Mutating a minibinder against an Escherichia alba LuxR family regulator

The surface covered by the binder lay along one helix of the target, a LuxR family transcriptional regulator from Escherichia alba, and extended onto nearby loops and the start of another helix. It mixed hydrophobic side chains with charged ones. All structures and effects on binding described here came from computer prediction, and none was measured.

Target sequence: MLNSEANTVCCFGCENKCTYSNWLTCRRRLSESQSQSPTTYCIWPATNTWLYLGVSTLIEKLSLHELRTVESKPVVFIDFSINNFEYFISDSWLWDFKDSTVIFITDSSMAPFANYWFDQMRTLEISGGIIYAEDTISQIIRKLISISSGNIIYPKNDMQRITINEFAILRLLYRGVSPKRMATFCQTSVNAIYANKSKIEKKFKCPIKRLPRAGML

Starting binder, 69 residues: MSDIEVVLETDDKRVEVEKGKDNKLKLTVTLEPDAEPTKEQKREIFSYLLEKYPDYSPLGARPPTIIRR

Backbone model:
Amino acid sequence: MLNSEANTVCCFGCENKCTYSNWLTCRRRLSESQSQSPTTYCIWPATNTWLYLGVSTLIEKLSLHELRTVESKPVVFIDFSINNFEYFISDSWLWDFKDSTVIFITDSSMAPFANYWFDQMRTLEISGGIIYAEDTISQIIRKLISISSGNIIYPKNDMQRITINEFAILRLLYRGVSPKRMATFCQTSVNAIYANKSKIEKKFKCPIKRLPRAGML
Amino acid sequence: MSDIEVVLETDDKRVEVEKGKDNKLKLTVTLEPDAEPTKEQKREIFSYLLEKYPDYSPLGARPPTIIRR
């Protein structure tokens, strides 16, 4: 049960939280029966009910209550906020959503990390887009409509992002691996490890030690 | 400093909105120990924000600041 909470989504229109697998099954049944259920999208991780209700309110008020893609894929909103940081340090979480249209909603501090994961999303050929903390309501609406039409909303080319090498180092730093062992694993010098740590901390605008932690596994 | 607007106030709940920099809205929710805003109160707050602040982003990925008393 504790491990299944990592896969829990907030279902729009269903007042209960579900596993992602159960949500996909429920959505498929509703699509086949043509039921008028508002459960065509969800948000993950399921840690912020205010974001869930904000997204729900936006979709309902603007008559977007049925987000559809060209392929009729379900839509998953990813809460890319700093408080959820630990969910994204895994190197495999994104694959769980390979059958969905994936839309990132990031805060300011997580934007470089979300941009890294967006690049991975595209490498995996997962469709979707990214919504930034500074996007206005009008910009969010245009992005959602464009994604619904089958387009992909990319980060701008000049935006900062965590690099693939920086992510590998970030994972080791987060797990408490010593700089000497990191240098050995990465086949580089200790000085290079510290230089990469500094680059990562500049992009997050905080020390790695202050990134949220849920616990050790 | 931006002006702070109270968008909900009851005996046990208070929700304030502040216009931030870079088109952001900041919500602060002050609650008595056992209080939570209802689903309907949250929906009414967001409906208001969507209409009054179309040039701001109320859907930033950060949750409201929660102050529990």
């Amino acid at each position: 049960m504790l491990n299944s909470e990592a896969n829990t989504v907030c279902c729009f229109g269903c007042e209960n939280k579900c596993t992602y697998s159960n949500w996909l099954t429920c959505r498929r049944r509703l699509s086949e029966s043509q039921s008028q259920s508002p459960t065509t999208y969800c948000i993950w991780p399921a840690t912020n009910t205010w974001l869930y209700l904000g997204v729900s309110t936006l979709i309902e008020k603007l008559s977007l209550h049925e987000l559809r893609t060209v392929e009729s894929k379900p839509v998953v909103f990813i809460d890319f906020s700093i408080n959820n940081f630990e969910y994204f340090i895994s190197d495999s979480w994104l694959w769980d959503f390979k059958d969905s249209t994936v839309i990132f909603i990031t805060d300011s501090s997580m934007a470089p990390f979300a941009n890294y994961w967006f690049d991975q999303m595209r490498t995996l050929e997962i469709s979707g887009g990214i919504i930034y903390a500074e996007d206005t309501i009008s910009q969010i609406i245009r992005k959602l409509i464009s994604i619904s039409s089958g387009n992909i909303i990319y980060p701008k080319n000049d935006m900062q992002r965590i690099t693939i090498n920086e992510f590998a180092i970030l994972r080791l730093l987060y797990r408490g691996v010593s700089p000497k062992r990191m240098a050995t694993f990465c086949q580089t010098s200790v000085n290079a490890i510290y230089a990469n740590k500094s680059k990562i901390e500049k992009k997050f605008k905080c020390p790695i030690k202050r990134l949220p932690r849920a616990g050790m596994l | 400093m931006s002006d702070i607007e109270v968008v909900l106030e009851t005996d046990d709940k208070r929700v304030e909105v502040e216009k931030g920099k870079d088109n952001k809205l900041k919500l602060t929710v002050t609650l008595e120990p056992d209080a939570e805003p209802t689903k309907e109160q949250k929906r009414e707050i967001f409906s208001y924000l969507l209409e009054k602040y179309p040039d701001y982003s109320p859907l930033g990925a950060r949750p409201p600041t929660i102050i529990r008393r």

In the starting model, the binder's first helix lay against target W50, L53, G54, T57 and L58 and formed salt bridges with target E15, E60 and K61. Its second helix reached target I137 and I140. Each design below was made from the best design so far and compared with it, and every mutation was in the binder.

1. K42->E with L50->G merited a look because the pair was predicted to impair binding. Both sites were in the first helix, where K42 had rested on target W50 and L53, and L50 on target T57, L58, K61 and I137. The mutant could not be placed reliably on the target. Glutamate reversed a charge, while glycine removed a hydrophobic side chain and tends to loosen helices, so either could have been responsible. The starting design was retained.

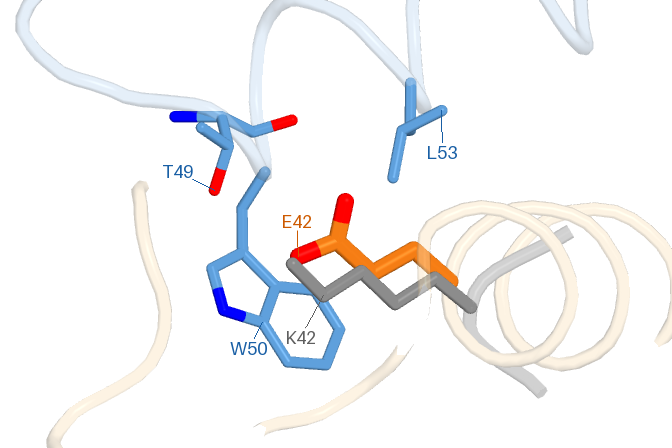
K42->E near target T49, W50 and L53, laid onto the earlier pose, with the old side chain gray, the new one orange and target residues blue. These views use one predicted model apiece and draw its polar contacts as dashes; the description keeps to bonds found in a majority of the models.

2. The combination K42->N, I45->Q and F46->Q was flagged for a possible loss of affinity. I45 had made no steady contact, but its helix neighbour F46 had covered target W50, L53, G54 and T57. With three polar amides in this stretch, no dependable pose emerged. Losing the aromatic ring from a largely nonpolar patch was a plausible cause, although it was not tested alone. The mutations were dropped.

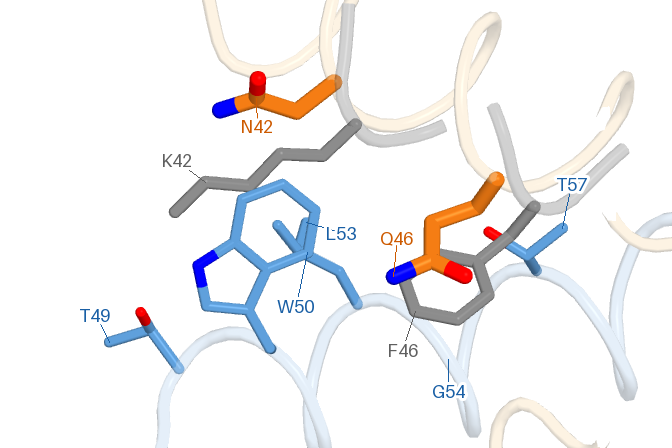
F46->Q and K42->N beside target W50, L53, G54 and T57.

3. Modelling R43->P, F46->N and E51->L suggested poorer binding. In the first helix, R43 had formed a salt bridge with target E60, and E51 another with target K61. The design removed both charges along with the F46 ring and added a proline, which lacks the backbone NH needed for helical hydrogen bonding. Its placement was uncertain, the possible causes could not be separated, and it was discarded.

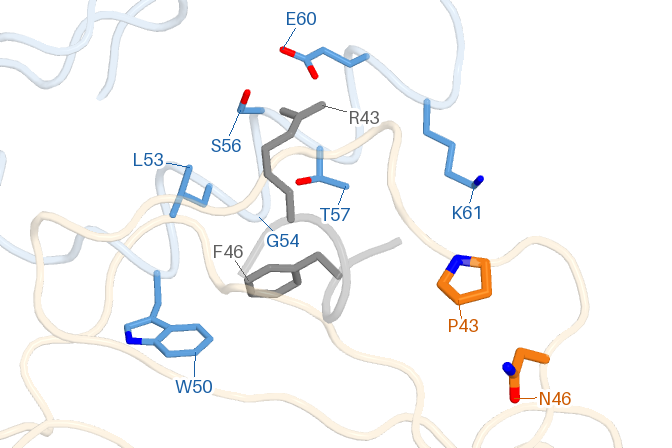
F46->N and R43->P, laid onto the earlier pose, near target W50, L53, T57 and E60.

4. K42->R with I66->V was of interest because it left predicted binding about the same. Arginine lay against target W50 and L53 as lysine had, consistent with a site suited to a long, positively charged side chain. In the fourth strand, I66 had only grazed target W50, and the smaller valine made no steady contact. The starting design remained the reference.

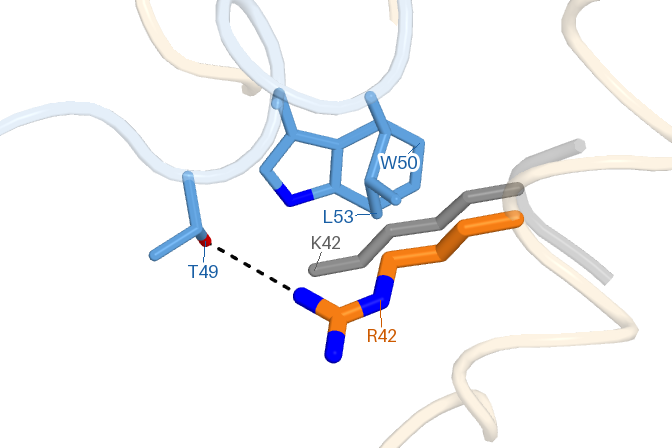
K42->R beside target T49, W50 and L53.

5. N23->Q with L27->G was flagged as probably neutral for affinity. These third-strand mutations gave up the faint contact of N23 with target E134 and T136 and the packing of L27 on target W50. The binder shifted: V29 also left target W50 and K24 lost its hydrogen bond to target S108, while I45 reached target W50, P58 reached target G54 and L59 reached target I131. The gains may have offset the losses, and neither mutation was kept.

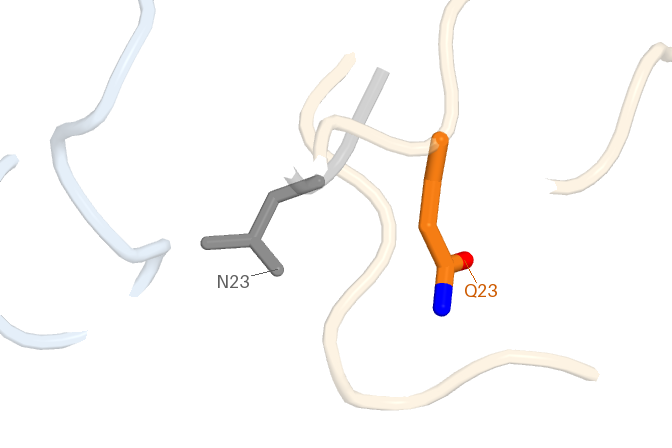
N23->Q, with the old binder laid onto the new pose and no target residue close enough to be drawn.

6. Modelling E51->D with P54->L pointed to weaker binding. E51 had packed against target K61 and paired with its charge, while P54, in the loop after the first helix, had brushed target T136, I137 and S138. The new complex was too uncertain to interpret. The shorter aspartate may have reached the lysine less well, or leucine may have disturbed the loop. Both were set aside.

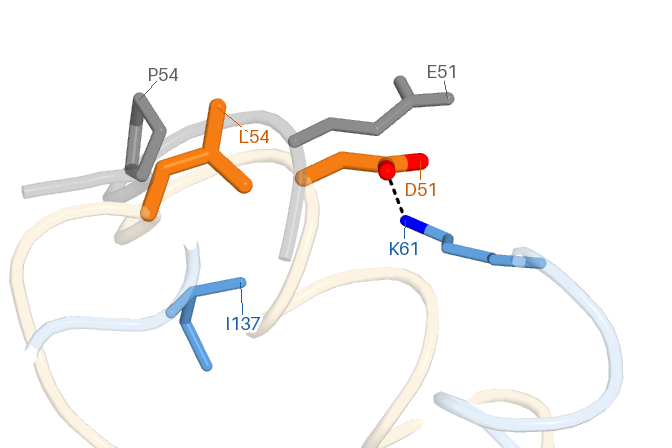
P54->L and E51->D near target K61 and I137.

7. L59->K with I66->Y deserved attention because it was expected to impair binding. L59, in the second helix, had nestled against target G54, L58 and I140, whereas I66 had scarcely met target W50. No reliable binding arrangement was found. Placing a charge among nonpolar residues was a likely cost, though the bulky tyrosine could also have contributed. The design was not pursued.

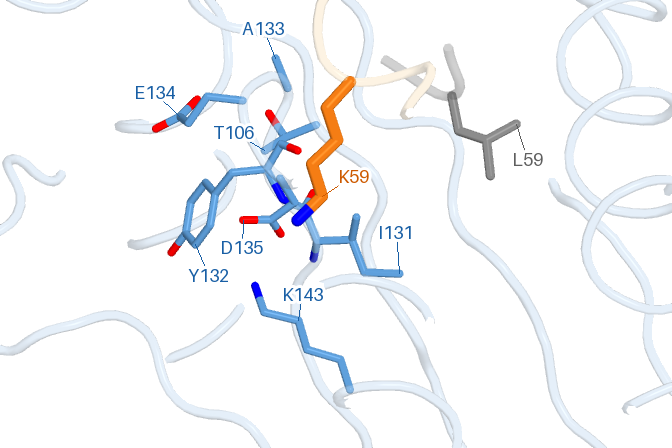
L59->K, laid onto the earlier pose, near target T106, I131, Y132 and A133.

8. V29->W, S47->Y and E51->Y were together flagged for a possible drop in affinity. V29, in the third strand, had packed on target W50. S47 had lightly touched target T57 and K61, and E51 had supplied the salt bridge to that lysine. With three large aromatics, the binder had no trustworthy position, perhaps because of crowding or the lost charge pair. None was carried forward.

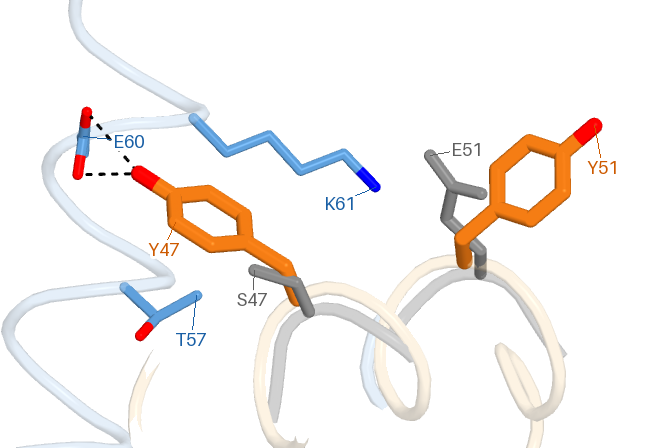
S47->Y and E51->Y near target T57, E60 and K61.

9. Calculations on F46->Y with L50->P suggested poorer binding. These residues had together covered the target helix from W50 to K61, and their replacements left the pose unresolved. Tyrosine kept the ring and added a hydroxyl, whereas proline probably distorted the binder's helix, so the result said little about tyrosine alone. The starting design still stood.

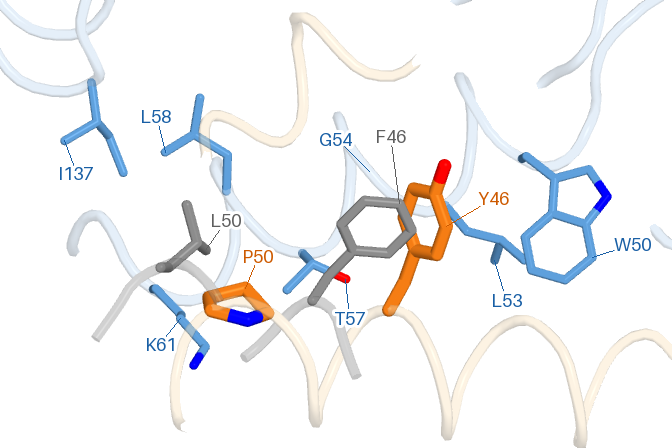
F46->Y and L50->P along target W50, G54, T57, L58 and I137.

10. D3->E with L50->I merited a look because it was predicted to improve binding greatly. Position 3, in the first strand, made no steady contact before or after. Isoleucine met the same target residues as leucine: T57, L58, K61 and I137. Elsewhere, binder R43 gained packing on target L53, and R62 formed a salt bridge with target D79. The branch nearer the backbone in isoleucine may have seated the helix better, but the two mutations were not separated. Both were kept in the new best design so far.

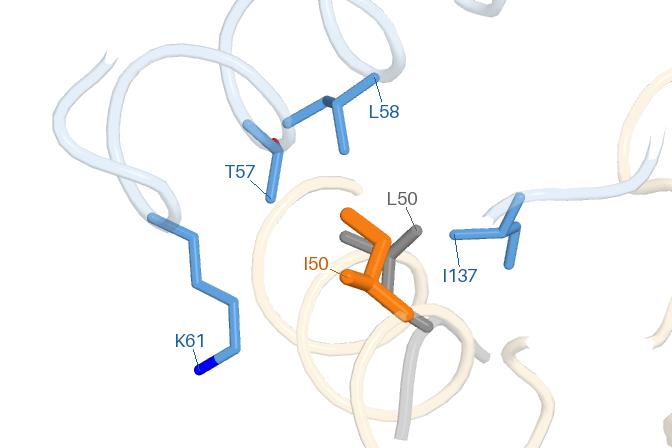
L50->I among target T57, L58, K61 and I137.

11. K24->Q, P37->V and R43->K were flagged for a possible gain in affinity. Strand residue K24 had by then no steady contact, and glutamine just reached target A133. Valine preserved the loop's packing on target W50. R43 had been resting on target L53 without its original salt bridge, and lysine kept that packing while pairing with target E60. The restored charge pair may have helped, although credit belonged to the set. All three were carried forward.

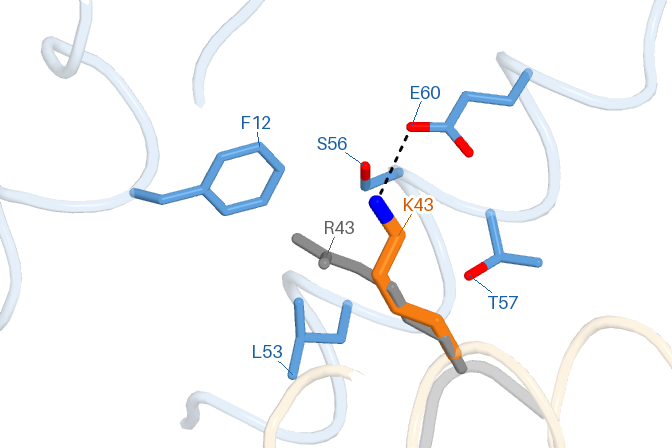
R43->K near target L53, S56, T57 and E60.

12. Modelling F46->W, P54->A and Y56->Q suggested essentially unchanged binding. Tryptophan still covered target L53, G54 and T57, and it exchanged packing on target W50 for a hydrogen bond to that residue's backbone, while binder L27 gained contact with W50. Loop position 54 kept its backbone hydrogen bonds to target I137 and S138, as did position 56 to I137. Bonds made by the backbone plausibly explained the tolerance of these side chains. Design 11 remained the best so far.

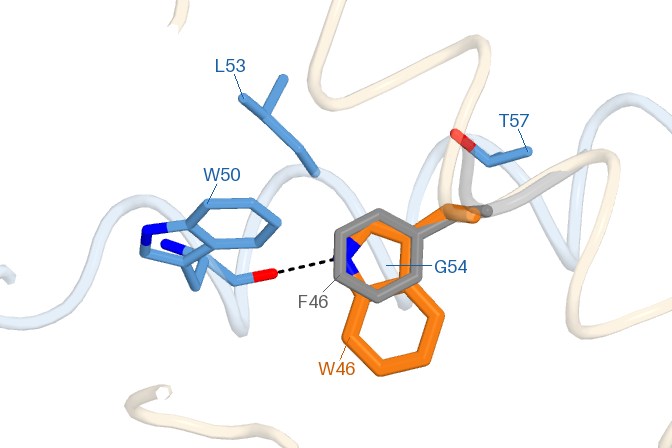
F46->W against target W50, L53, G54 and T57.

13. N23->G was of interest because it impaired predicted binding. Neither asparagine nor glycine made a steady target contact, and the only change noted was that binder L27 gained packing on target W50. The contacts did not explain the loss. Glycine may have made the strand too flexible, which would fit the earlier tolerance of glutamine here. Asparagine was retained.

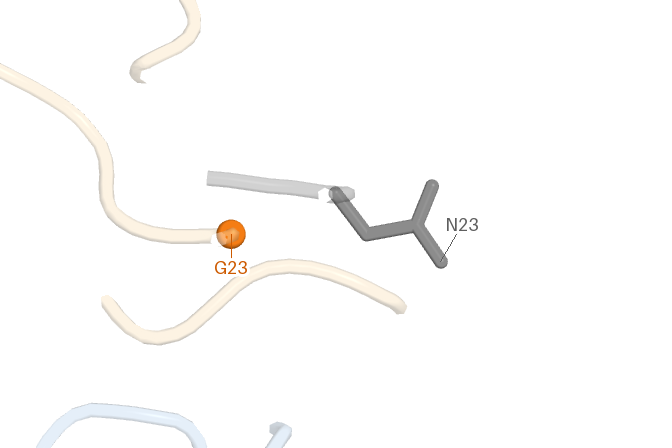
N23->G, with no target residue near enough to be shown.

14. V29->I, I50->L and D55->P were flagged for a possible large loss of affinity. Positions 29 and 50 kept their target partners. Loop residue D55 had skimmed target T136 and S138, whereas proline packed on T136 and formed a backbone hydrogen bond with target I137. The binder shifted, bringing D22 and N23 to target E134 and Q24 against target A133. It lost the S47 hydrogen bond and E51 salt bridge to target K61, as well as the P54 backbone bond to target I137. The result was consistent with a preference for I50 but did not isolate it. The design was rejected.

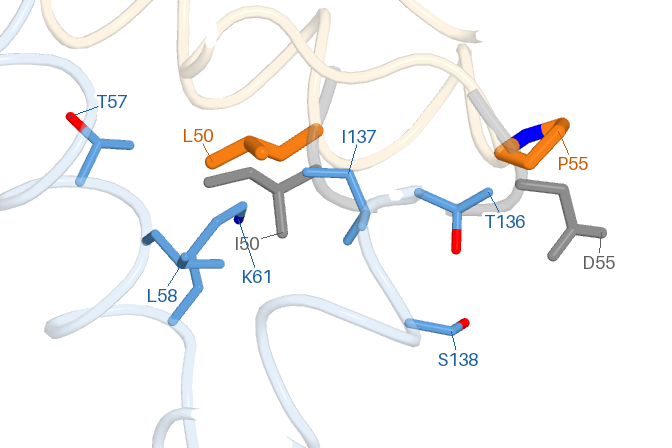
I50->L and D55->P near target T57, L58, K61, T136 and I137.

15. Calculations on Y53->F with P58->D suggested weaker binding. Loop position 53 only grazed target I137 with either ring. In the second helix, P58 had packed on target I137 and I140, but aspartate kept just a slight contact with I137. Nearby, binder S57 lost its hydrogen bond to the backbone of target D135, L59 moved from target A133 toward G54 and L58, and R62 left target L51. A charged group was probably a poor match for the two isoleucines. Neither mutation was kept.

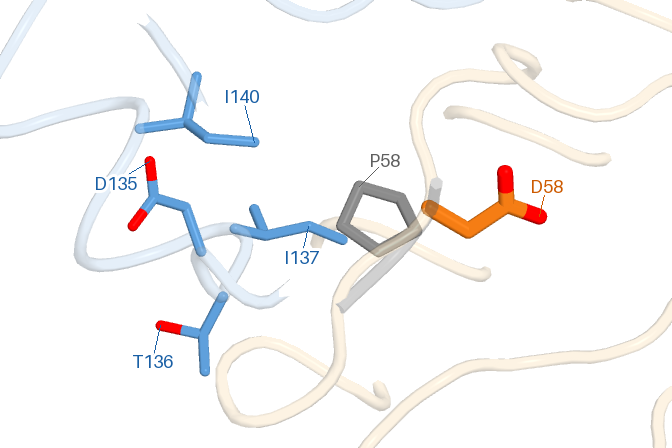
P58->D beside target D135, T136, I137 and I140.

16. V37->F deserved attention because it was expected to weaken binding. Phenylalanine still packed on target W50, but binder K39 moved from target L53 to E15, and S47 lost its hydrogen bond to target K61. Since proline and valine had both been accommodated in this loop, the larger ring may have nudged the adjoining helix out of position. Valine stayed.

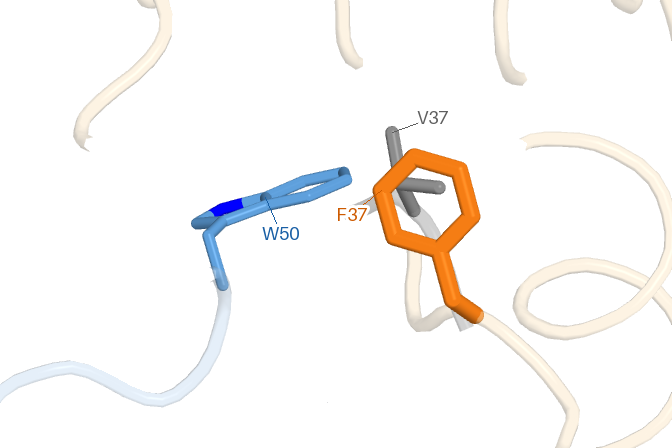
V37->F against target W50.

17. V29->F, I50->D and R62->H were flagged for a possible steep fall in affinity. V29 had packed on target W50, I50 on target T57, L58, K61 and I137, and second-helix residue R62 on target L51. No credible pose remained. Aspartate among hydrophobic side chains was a likely problem, though the added bulk at position 29 or the loss of arginine could also have mattered. The design was discarded.

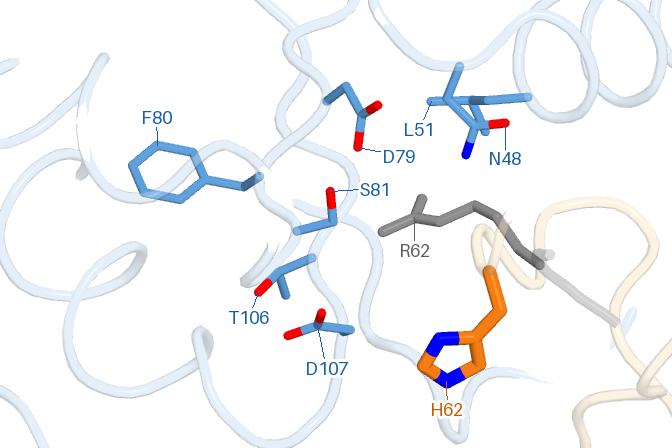
R62->H near target N48, L51, D79 and T106.

18. Modelling P63->F suggested better binding. In the loop after the second helix, proline had hardly reached target N48, whereas phenylalanine packed on target S81. Binder Q24 gained a hydrogen bond to the backbone of target A133, and L27 and I45 settled on target W50, although F46 lost contact with target L53. The ring apparently extended the covered surface and adjusted the overall fit. As the only mutation, it could be credited with the predicted gain, and it was kept.

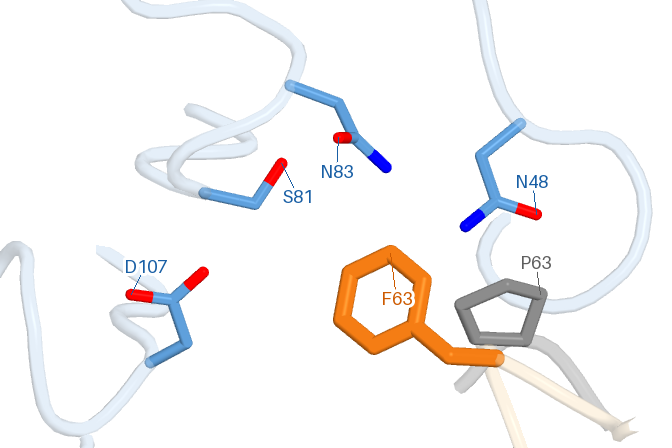
P63->F near target N48, S81, N83 and D107.

Design 18 was the best overall, carrying D3->E, K24->Q, P37->V, R43->K, L50->I and P63->F. Its interface was modelled with confidence, and it was predicted to bind far better than the starting design.

Final binder: MSEIEVVLETDDKRVEVEKGKDNQLKLTVTLEPDAEVTKEQKKEIFSYLIEKYPDYSPLGARFPTIIRR

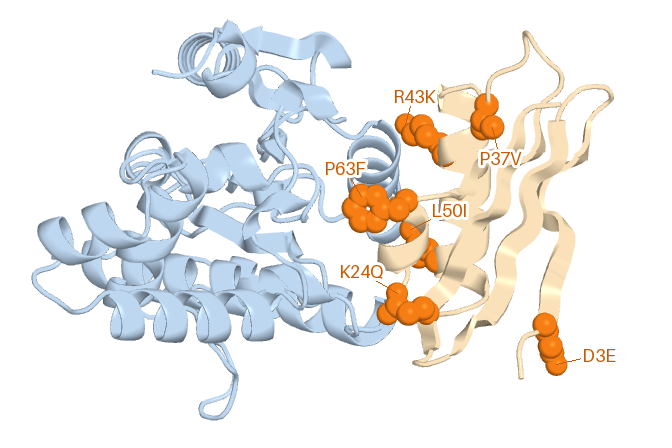
The final complex, with the target pale blue, the binder pale orange and side chains that differ from the start shown as orange spheres.

The predictions favored a binder that surrounded target W50 with nonpolar surface, supplied by L27, V29, V37, I45, F46, P64 and the long side chain of K42. Position 46 suited an aromatic ring over target G54 and T57, and position 42 accepted lysine or arginine. The strongest designs placed isoleucine at position 50 against target L58 and I137, with nonpolar P58 and L59 covering target I137 and I140. Phenylalanine at position 63 added packing on target S81.

Around these contacts, the models favored complementary polar groups: K43 opposite target E60, R62 opposite target D79, and S47 hydrogen bonded to target K61. The backbone at binder positions 54 and 56 held the target's I137 and S138 segment. The predictions disfavored phenylalanine at position 37 and glycine at position 23, each tested alone. More tentatively, because the mutations came in groups, they argued against charges at positions 50, 58 and 59, polar amides at 46, large aromatics at 29, replacement of E51, and proline or glycine within the first helix.